# Varying a minibinder against a Streptomyces anti-sigma factor antagonist

The target is an anti-sigma factor antagonist from Streptomyces, or possibly one domain of it.

Target sequence: MVKTRAGHALVAVFHGEMDYLTGPMFRTEFLSLLDSGDRFVVLDVAGVPFCDSAGLNALLAAHRHAKEIGAELVLAALPEQLRQLLRITGVDEIIDIYDSAQEAAAAADG

Starting minibinder: SLEEKAETYKKIGQLHANFLKKVAEIIREAKEKGFSDDELFDRIEDAGDYSLKQVDELMALLQ

Modelled complex:
């Protein structure tokens, strides 16, 4: 992942499929971001074209951890497959979603 | 065989779909019954652990 700071937000950019084989790696990286001490973390997933149930589980585990430590974890730039996945499960009602990392970072300042 | 591998991949796909349906059910029930966040995520984690265990067993057959 590539990290940048945008105002009050830490933006992390991810690439690759988030699936059974890679899910543990993504989960570890998500948790590492949250444990860095930043209170508003944006996962930019424009480079993540596919997510299966293992990937969804990693996202939900990271979101639970964020809530436990009082941090906010949000998603940005969802590709169509991932957007449909979150919509059909209702996870888009649990995790905040933005069209871009820039919009998410603006929300952190608001 | 190719037929056995194809059937195993089909079963793995069914497990993925079943997990998605289970998550949708859990979220819907949480809204209807007013589950705490802890109860919501405990149920999601239980469903995920069960699904991954089943996928692990099927992936072993492809080895």
């Amino acid at each position: 992942m590539v990290k940048t700071r945008a105002g009050h937000a830490l933006v992390a950019v991810f690439h690759g499929e988030m699936d059974y084989l890679t899910g543990p790696m993504f989960r570890t990286e998500f948790l590492s971001l949250l444990d860095s001490g930043d209170r508003f973390v944006v996962l930019d997933v424009a480079g993540v074209p596919f997510c299966d149930s293992a990937g969804l589980n990693a996202l939900l585990a990271a979101h639970r951890h964020a809530k436990e430590i009082g941090a906010e974890l949000v998603l940005a730039a969802l590709p169509e497959q991932l957007r449909q996945l979150l919509r059909i499960t209702g996870v888009d009602e649990i995790i905040d979603i933005y069209d871009s990392a820039q919009e998410a970072a603006a929300a952190a300042d608001g | 065989s190719l037929e056995e591998k194809a059937e195993t991949y089909k079963k793995i796909g069914q497990l993925h779909a079943n997990f998605l349906k289970k998550v949708a059910e859990i979220i819907r029930e949480a809204k209807e019954k007013g589950f705490s966040d802890d109860e919501l995520f405990d149920r999601i984690e239980d469903a995920g652990d069960y699904s991954l265990k089943q996928v692990d067993e099927l992936m072993a057959l492809l080895q």

The target's site is mostly helical. It includes nonpolar residues (L56, L60, L85, V91, I94), polar ones (S53, N57, T89) and charged ones (R64, K67, E93), with Y20, C51, D52 and G90 in loops. Two binder helices face it.

All structures and binding outcomes here are computed predictions, not measurements. Each variant makes one replacement in the current lead, the best binder so far, and is compared with it.

## 1. E to Q at position 45

In the binder's second helix, E45 packs against target R64 and forms a salt bridge with it. Does a variant with Q bind more tightly than the starting design?

Prediction: No, modelled binding is essentially unchanged. Q45 hydrogen-bonds to R64, which may make up for the missing charge.

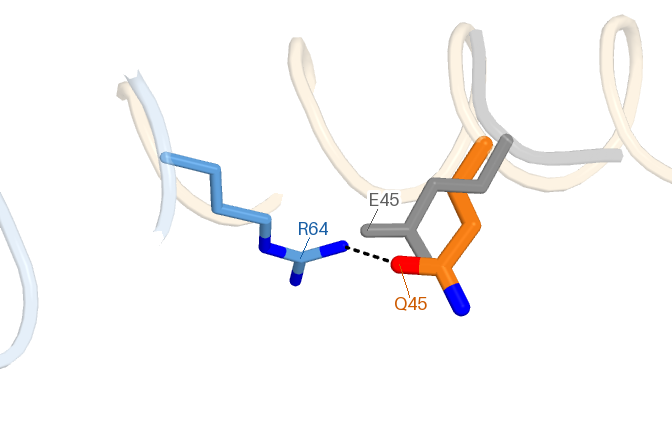
E to Q at position 45 beside target R64, with the old side chain gray, the new one orange and the target blue. In every panel, a dashed line is a polar contact in that particular model; the text follows the consensus of the predictions, so the two can differ.

## 2. A to L at position 24

In the binder's first helix, A24 rests against target T89. What is the expected effect of L?

Prediction: Essentially no effect on binding is expected. The larger side chain still touches T89 and finds no new partner.

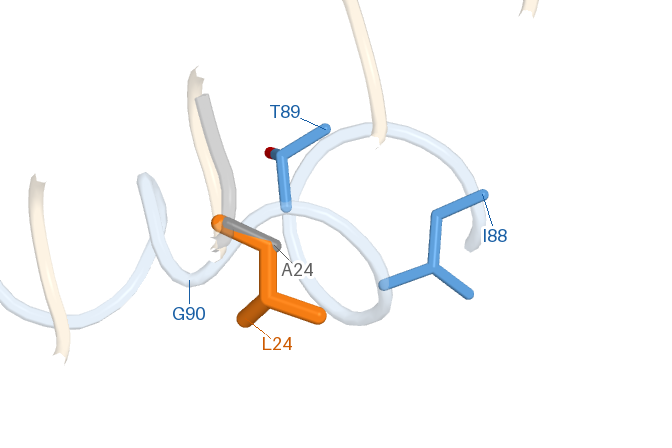
A to L at position 24, with target I88, T89 and G90.

## 3. D to W at position 42

Binder D42, in the second helix, forms a salt bridge with target R64. In what direction, if any, does W move binding?

Prediction: Downward, in the model. W42 makes no stable target contact, and R64 also loses its salt bridge to binder D38 and its packing with binder E45. Removing a polar partner of R64 probably explains the decline.

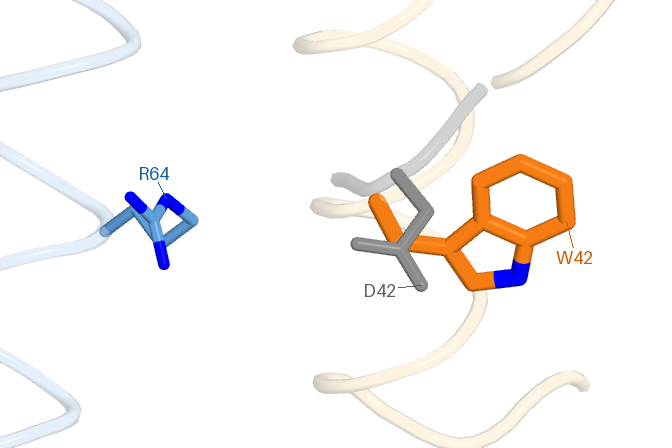
D to W at position 42, with target R64.

## 4. V to L at position 55

Binder V55, in the second helix, lies against target Y20. Is L a gain, a loss or a wash?

Prediction: A computed gain, and this variant becomes the current lead. L55 still meets Y20, perhaps fitting the ring better with its longer reach. Elsewhere, binder F19 reaches target L56, and target R64 gains a hydrogen bond to the binder's F41 backbone while losing contacts with binder D38 and E45.

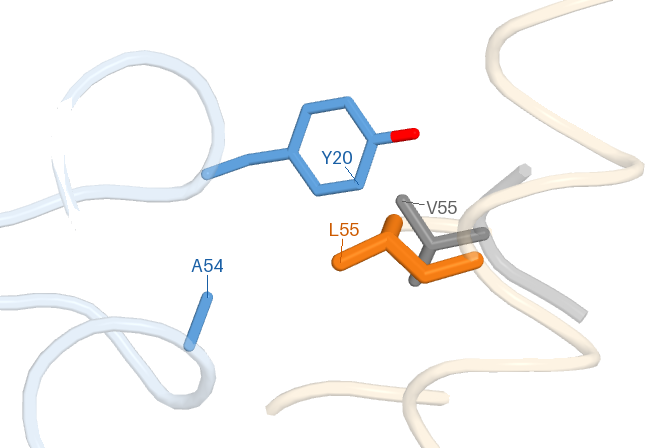
V to L at position 55, with target Y20 and A54.

## 5. K to R at position 31

Binder K31, in the first helix, touches target E93 and pairs with its charge. How does binding shift, if at all, with R?

Prediction: No real shift is expected. R31 loses the packing but keeps the salt bridge, so either positive side chain seems to serve.

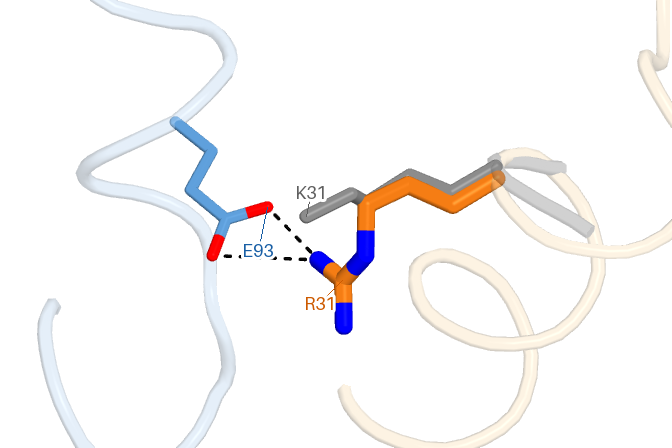
K to R at position 31, with target E93.

## 6. D to N at position 42

Binder D42 pairs with the positive charge of target R64. Does the N variant bind more tightly than the current lead?

Prediction: No, computed binding is about the same. N42 hydrogen-bonds to R64. Set beside the W variant, this suggests that a polar contact matters here more than the charge.

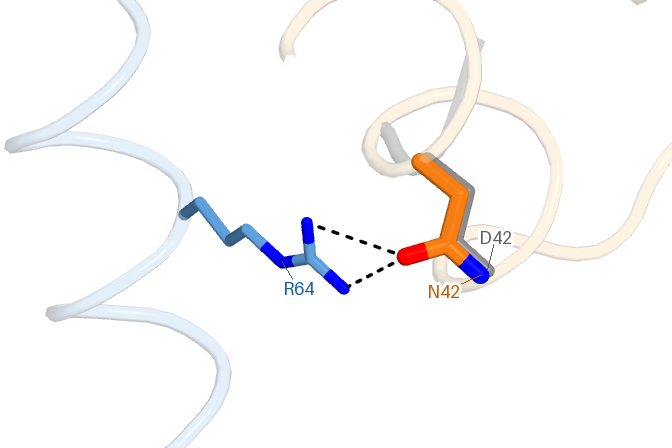
D to N at position 42, with target R64.

## 7. D to N at position 38

In the current lead, second-helix D38 only grazes target R64. What effect should N have?

Prediction: It is expected to leave binding much as it is. N38 is just as marginal a partner, so little seems to be at stake.

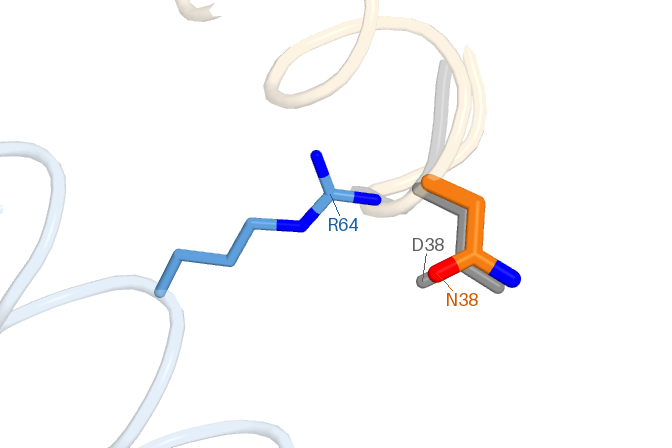
D to N at position 38, with target R64.

## 8. L to F at position 20

Binder L20, in the first helix, sits against target L85 and T89. Which way, if any, does F move binding?

Prediction: Modelled binding moves upward, and F20 joins L55 in the current lead. The ring keeps both contacts and adds target D52, S53 and L56, while binder V23 meets target L60. F probably fills space that L leaves open.

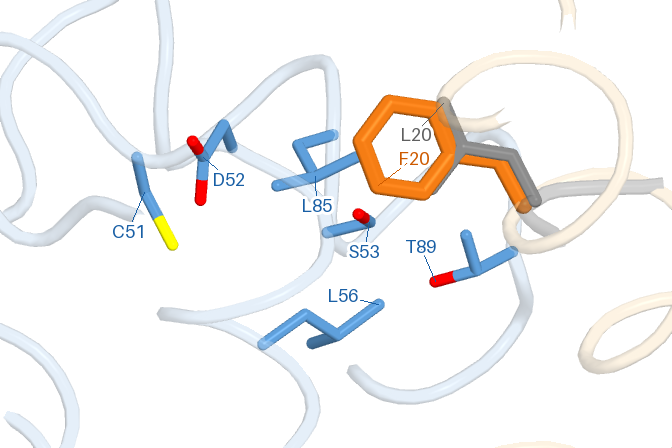
L to F at position 20, with target D52, S53, L56, L85 and T89.

## 9. G to A at position 48

Binder G48, in the second helix, hydrogen-bonds through its backbone to target N57. Does A bring a gain, a loss or a wash?

Prediction: A wash, in the model. A48 packs against N57 in place of that bond, contacts around target R64 rearrange, and binder V23 leaves target L60. These changes may cancel out.

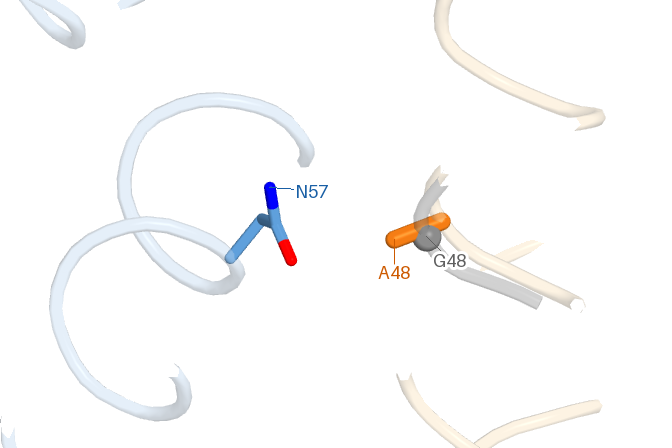
G to A at position 48, with target N57.

## 10. M to W at position 59

Near the end of the binder's second helix, M59 leans on target Y20. How, if at all, does W shift binding?

Prediction: Computed binding holds steady. W59 also contacts only Y20, so the extra bulk apparently adds little.

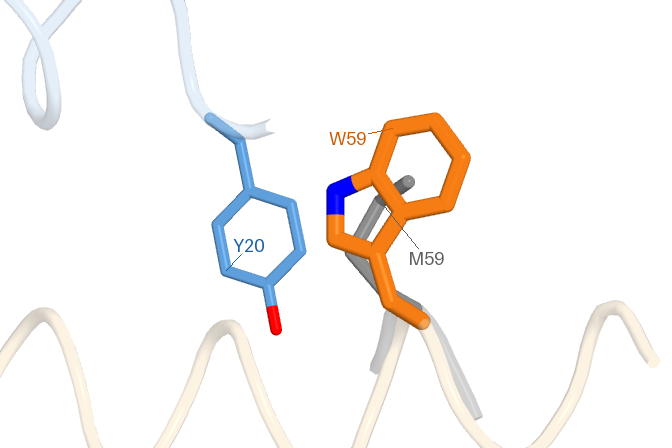
M to W at position 59, with target Y20.

## 11. I to K at position 27

Binder I27, in the first helix, nestles against target G90 and V91. Does the K variant bind more tightly than the current lead?

Prediction: No, predicted binding is far weaker. The binder cannot be placed reliably on the target, so its new contacts are unknown. A likely cause is the cost of burying a charge against a nonpolar patch.

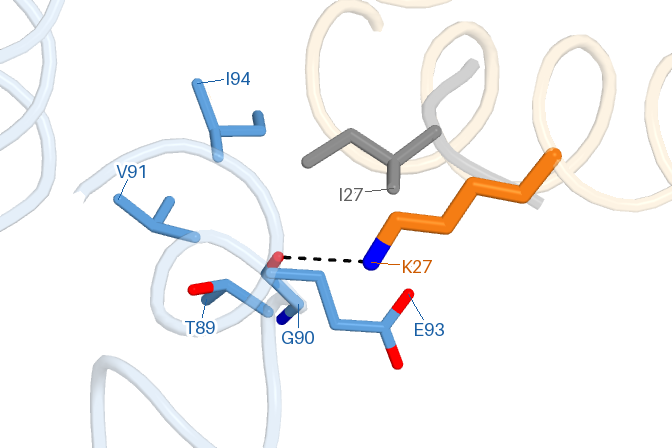
I to K at position 27, with target G90, V91 and I94.

## 12. H to N at position 16

Binder H16, in the first helix, touches target D52 and S53 and hydrogen-bonds to the side chain and backbone of S53. What is the expected effect of N?

Prediction: No appreciable effect is expected. N16 loses the D52 contact but preserves the hydrogen bonds, which may be what counts.

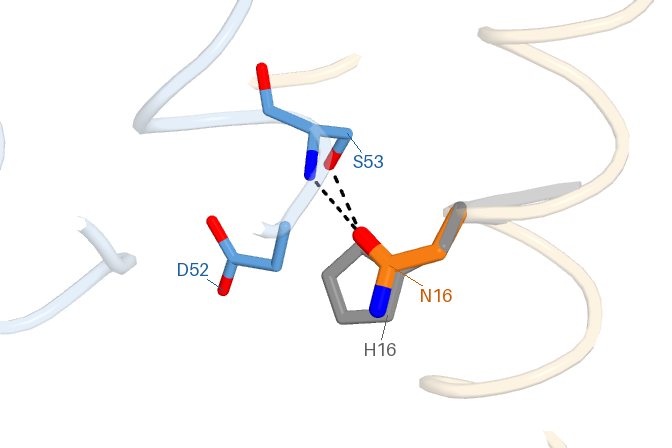
H to N at position 16, with target D52 and S53.

## 13. F to Q at position 19

Binder F19, in the first helix, lies across target S53, L56 and N57. In what direction, if any, does Q move binding?

Prediction: Modelled binding stays put. Q19 retains only S53, binder L52 moves from target A54 to target Y20, and binder V23 leaves target L60. The ring's wider contacts appear dispensable.

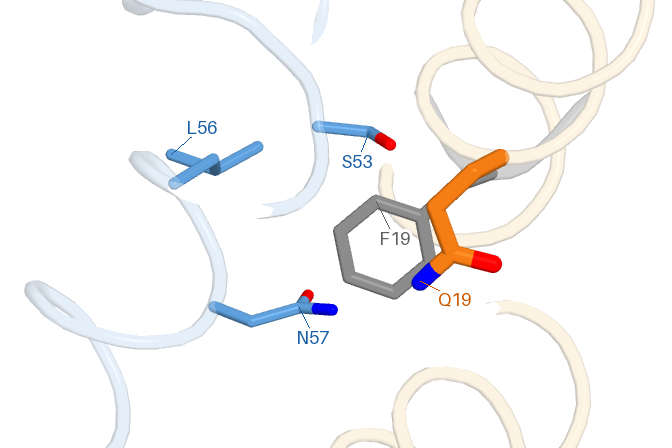
F to Q at position 19, with target S53, L56 and N57.

## 14. F to H at position 20

Binder F20 contacts target D52, S53, L56, L85 and T89. Is H a gain, a loss or a wash?

Prediction: A computed loss. H20 no longer reaches D52 or L56. Its smaller, more polar ring probably suits the target's leucines less well.

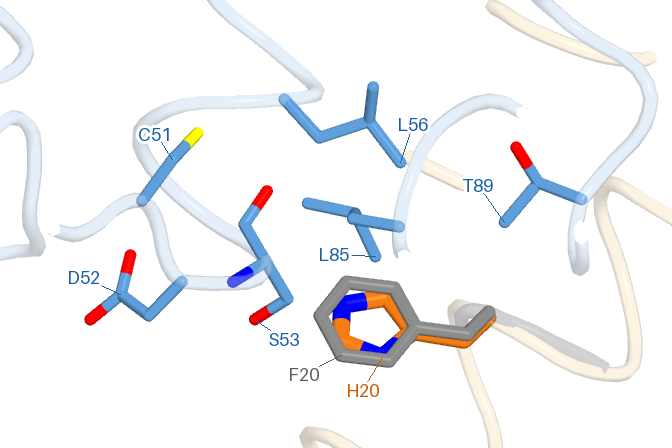
F to H at position 20, with target D52, S53, L56, L85 and T89.

## 15. L to Y at position 55

Binder L55 packs against target Y20. How does binding shift, if at all, with Y?

Prediction: It hardly shifts in the model. Y55 keeps that contact, adds target A54 and D52, and hydrogen-bonds to D52. The cost of stripping water from the polar groups may offset these additions.

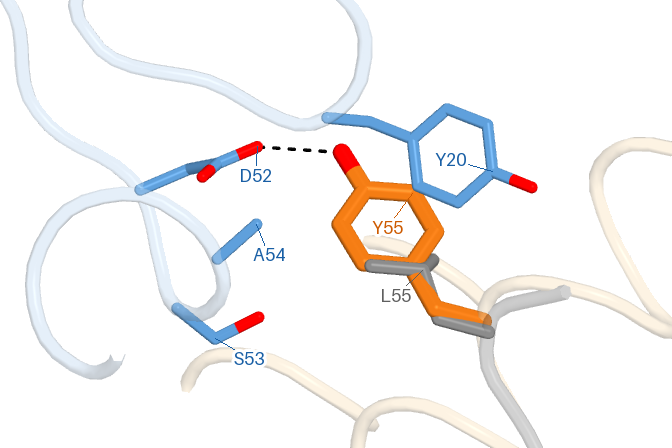
L to Y at position 55, with target Y20, D52 and A54.

## 16. E to Q at position 45

With F20 and L55 in the binder, its E45 still forms a salt bridge with target R64. Does Q tighten binding in this setting?

Prediction: No, predicted binding is essentially unchanged. Q45 again hydrogen-bonds to R64, apparently an adequate substitute, and binder F41 picks up target K67.

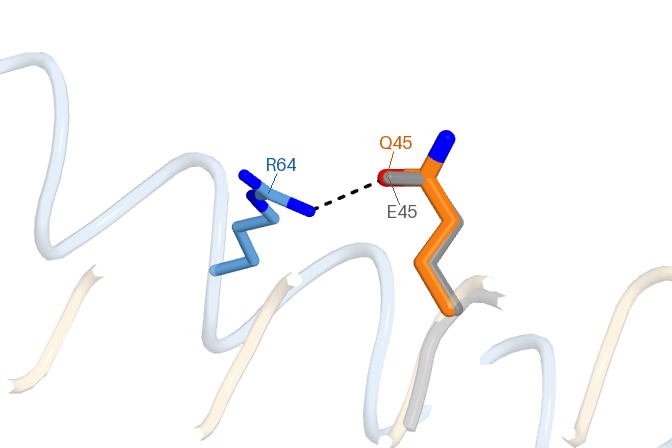
E to Q at position 45, with target R64.

## 17. S to T at position 51

Binder S51, in the second helix, makes only glancing contact with target S53. What is the expected effect of T?

Prediction: It is expected to enhance binding, and T51 enters the current lead. T51 also just brushes S53, so the contacts do not explain the improvement.

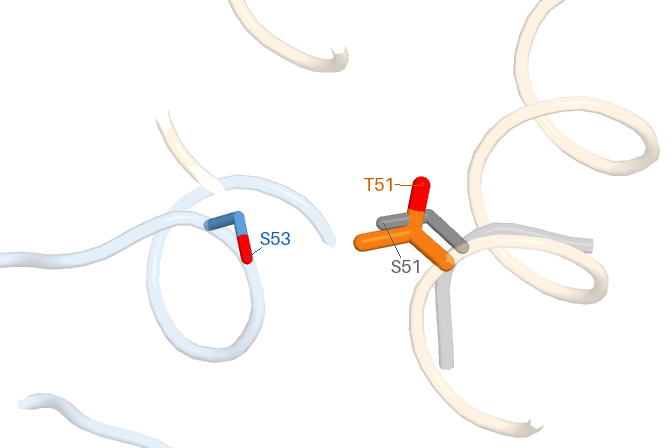
S to T at position 51, with target S53.

## 18. E to W at position 45

Binder E45 retains its salt bridge to target R64. Which way, if any, does W move binding?

Prediction: Computed binding moves downward. W45 scarcely reaches R64, binder F19 loses target N57, and binder F41 loses target I94. Unlike Q, the bulky ring supplies no substitute polar bond, and it may disturb nearby packing.

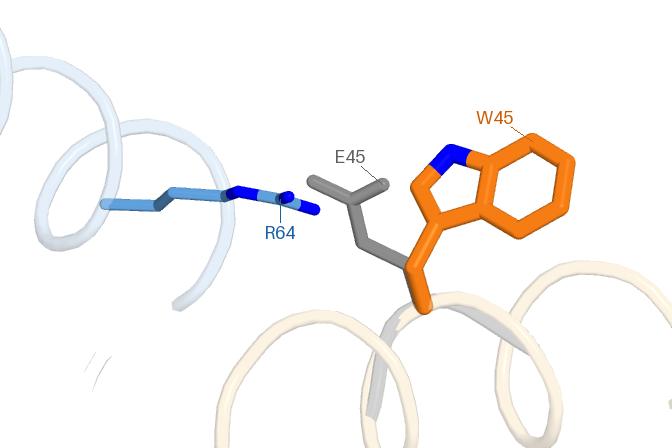
E to W at position 45, with target R64.

## 19. H to D at position 16

Binder H16 rests against target D52 and S53, hydrogen-bonding to the latter. Is D a gain, a loss or a wash?

Prediction: A wash, as modelled. D16 sits near the like charge of D52 but keeps the hydrogen bonds to S53, which seem to be enough, as with N.

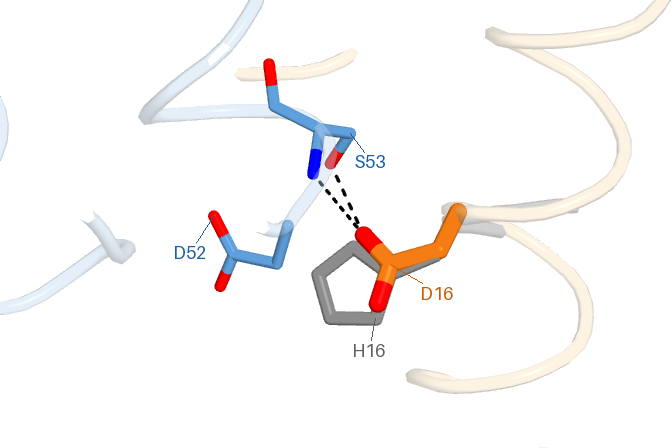
H to D at position 16, with target D52 and S53.

## The final design and what the target wants

The best design is variant 17, which carries L to F at position 20, S to T at position 51 and V to L at position 55. It is predicted to bind far better than the start, and its interface is modelled with confidence.

Final sequence: SLEEKAETYKKIGQLHANFFKKVAEIIREAKEKGFSDDELFDRIEDAGDYTLKQLDELMALLQ

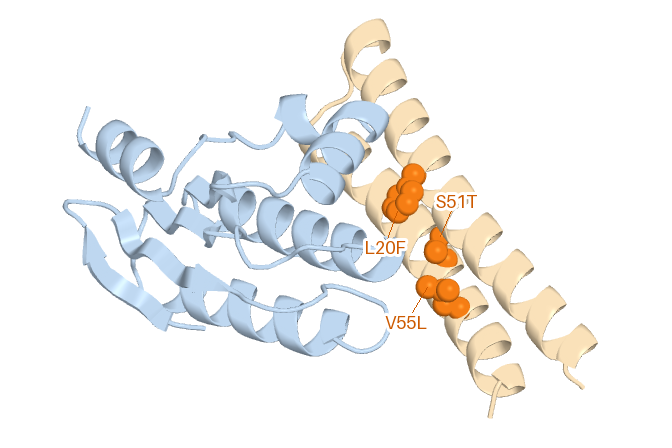
The whole final complex, with the target pale blue, the binder pale orange and the side chains that differ from the start as orange spheres.

The predictions favor well-fitted nonpolar side chains on the binder: F at position 20 against target L56 and L85, I at 27 against target G90 and V91, and L at 55 against target Y20, where Y does about as well. They also favor T over S at 51, for reasons that remain unclear.

At several polar positions, keeping the interaction seems to matter more than the exact residue. Binder position 16 can hydrogen-bond to target S53 as H, N or D. Positions 42 and 45 can each engage target R64 as an acid or its amide, and 31 can pair with target E93 as K or R. Binder D37, F41, I44, L52 and D56 also line the interface, but no variant tests them.

The predictions argue against K at binder position 27 above all, and also against H at 20 and W at 42 or 45. Added bulk at 24, 48 or 59 brings no predicted benefit.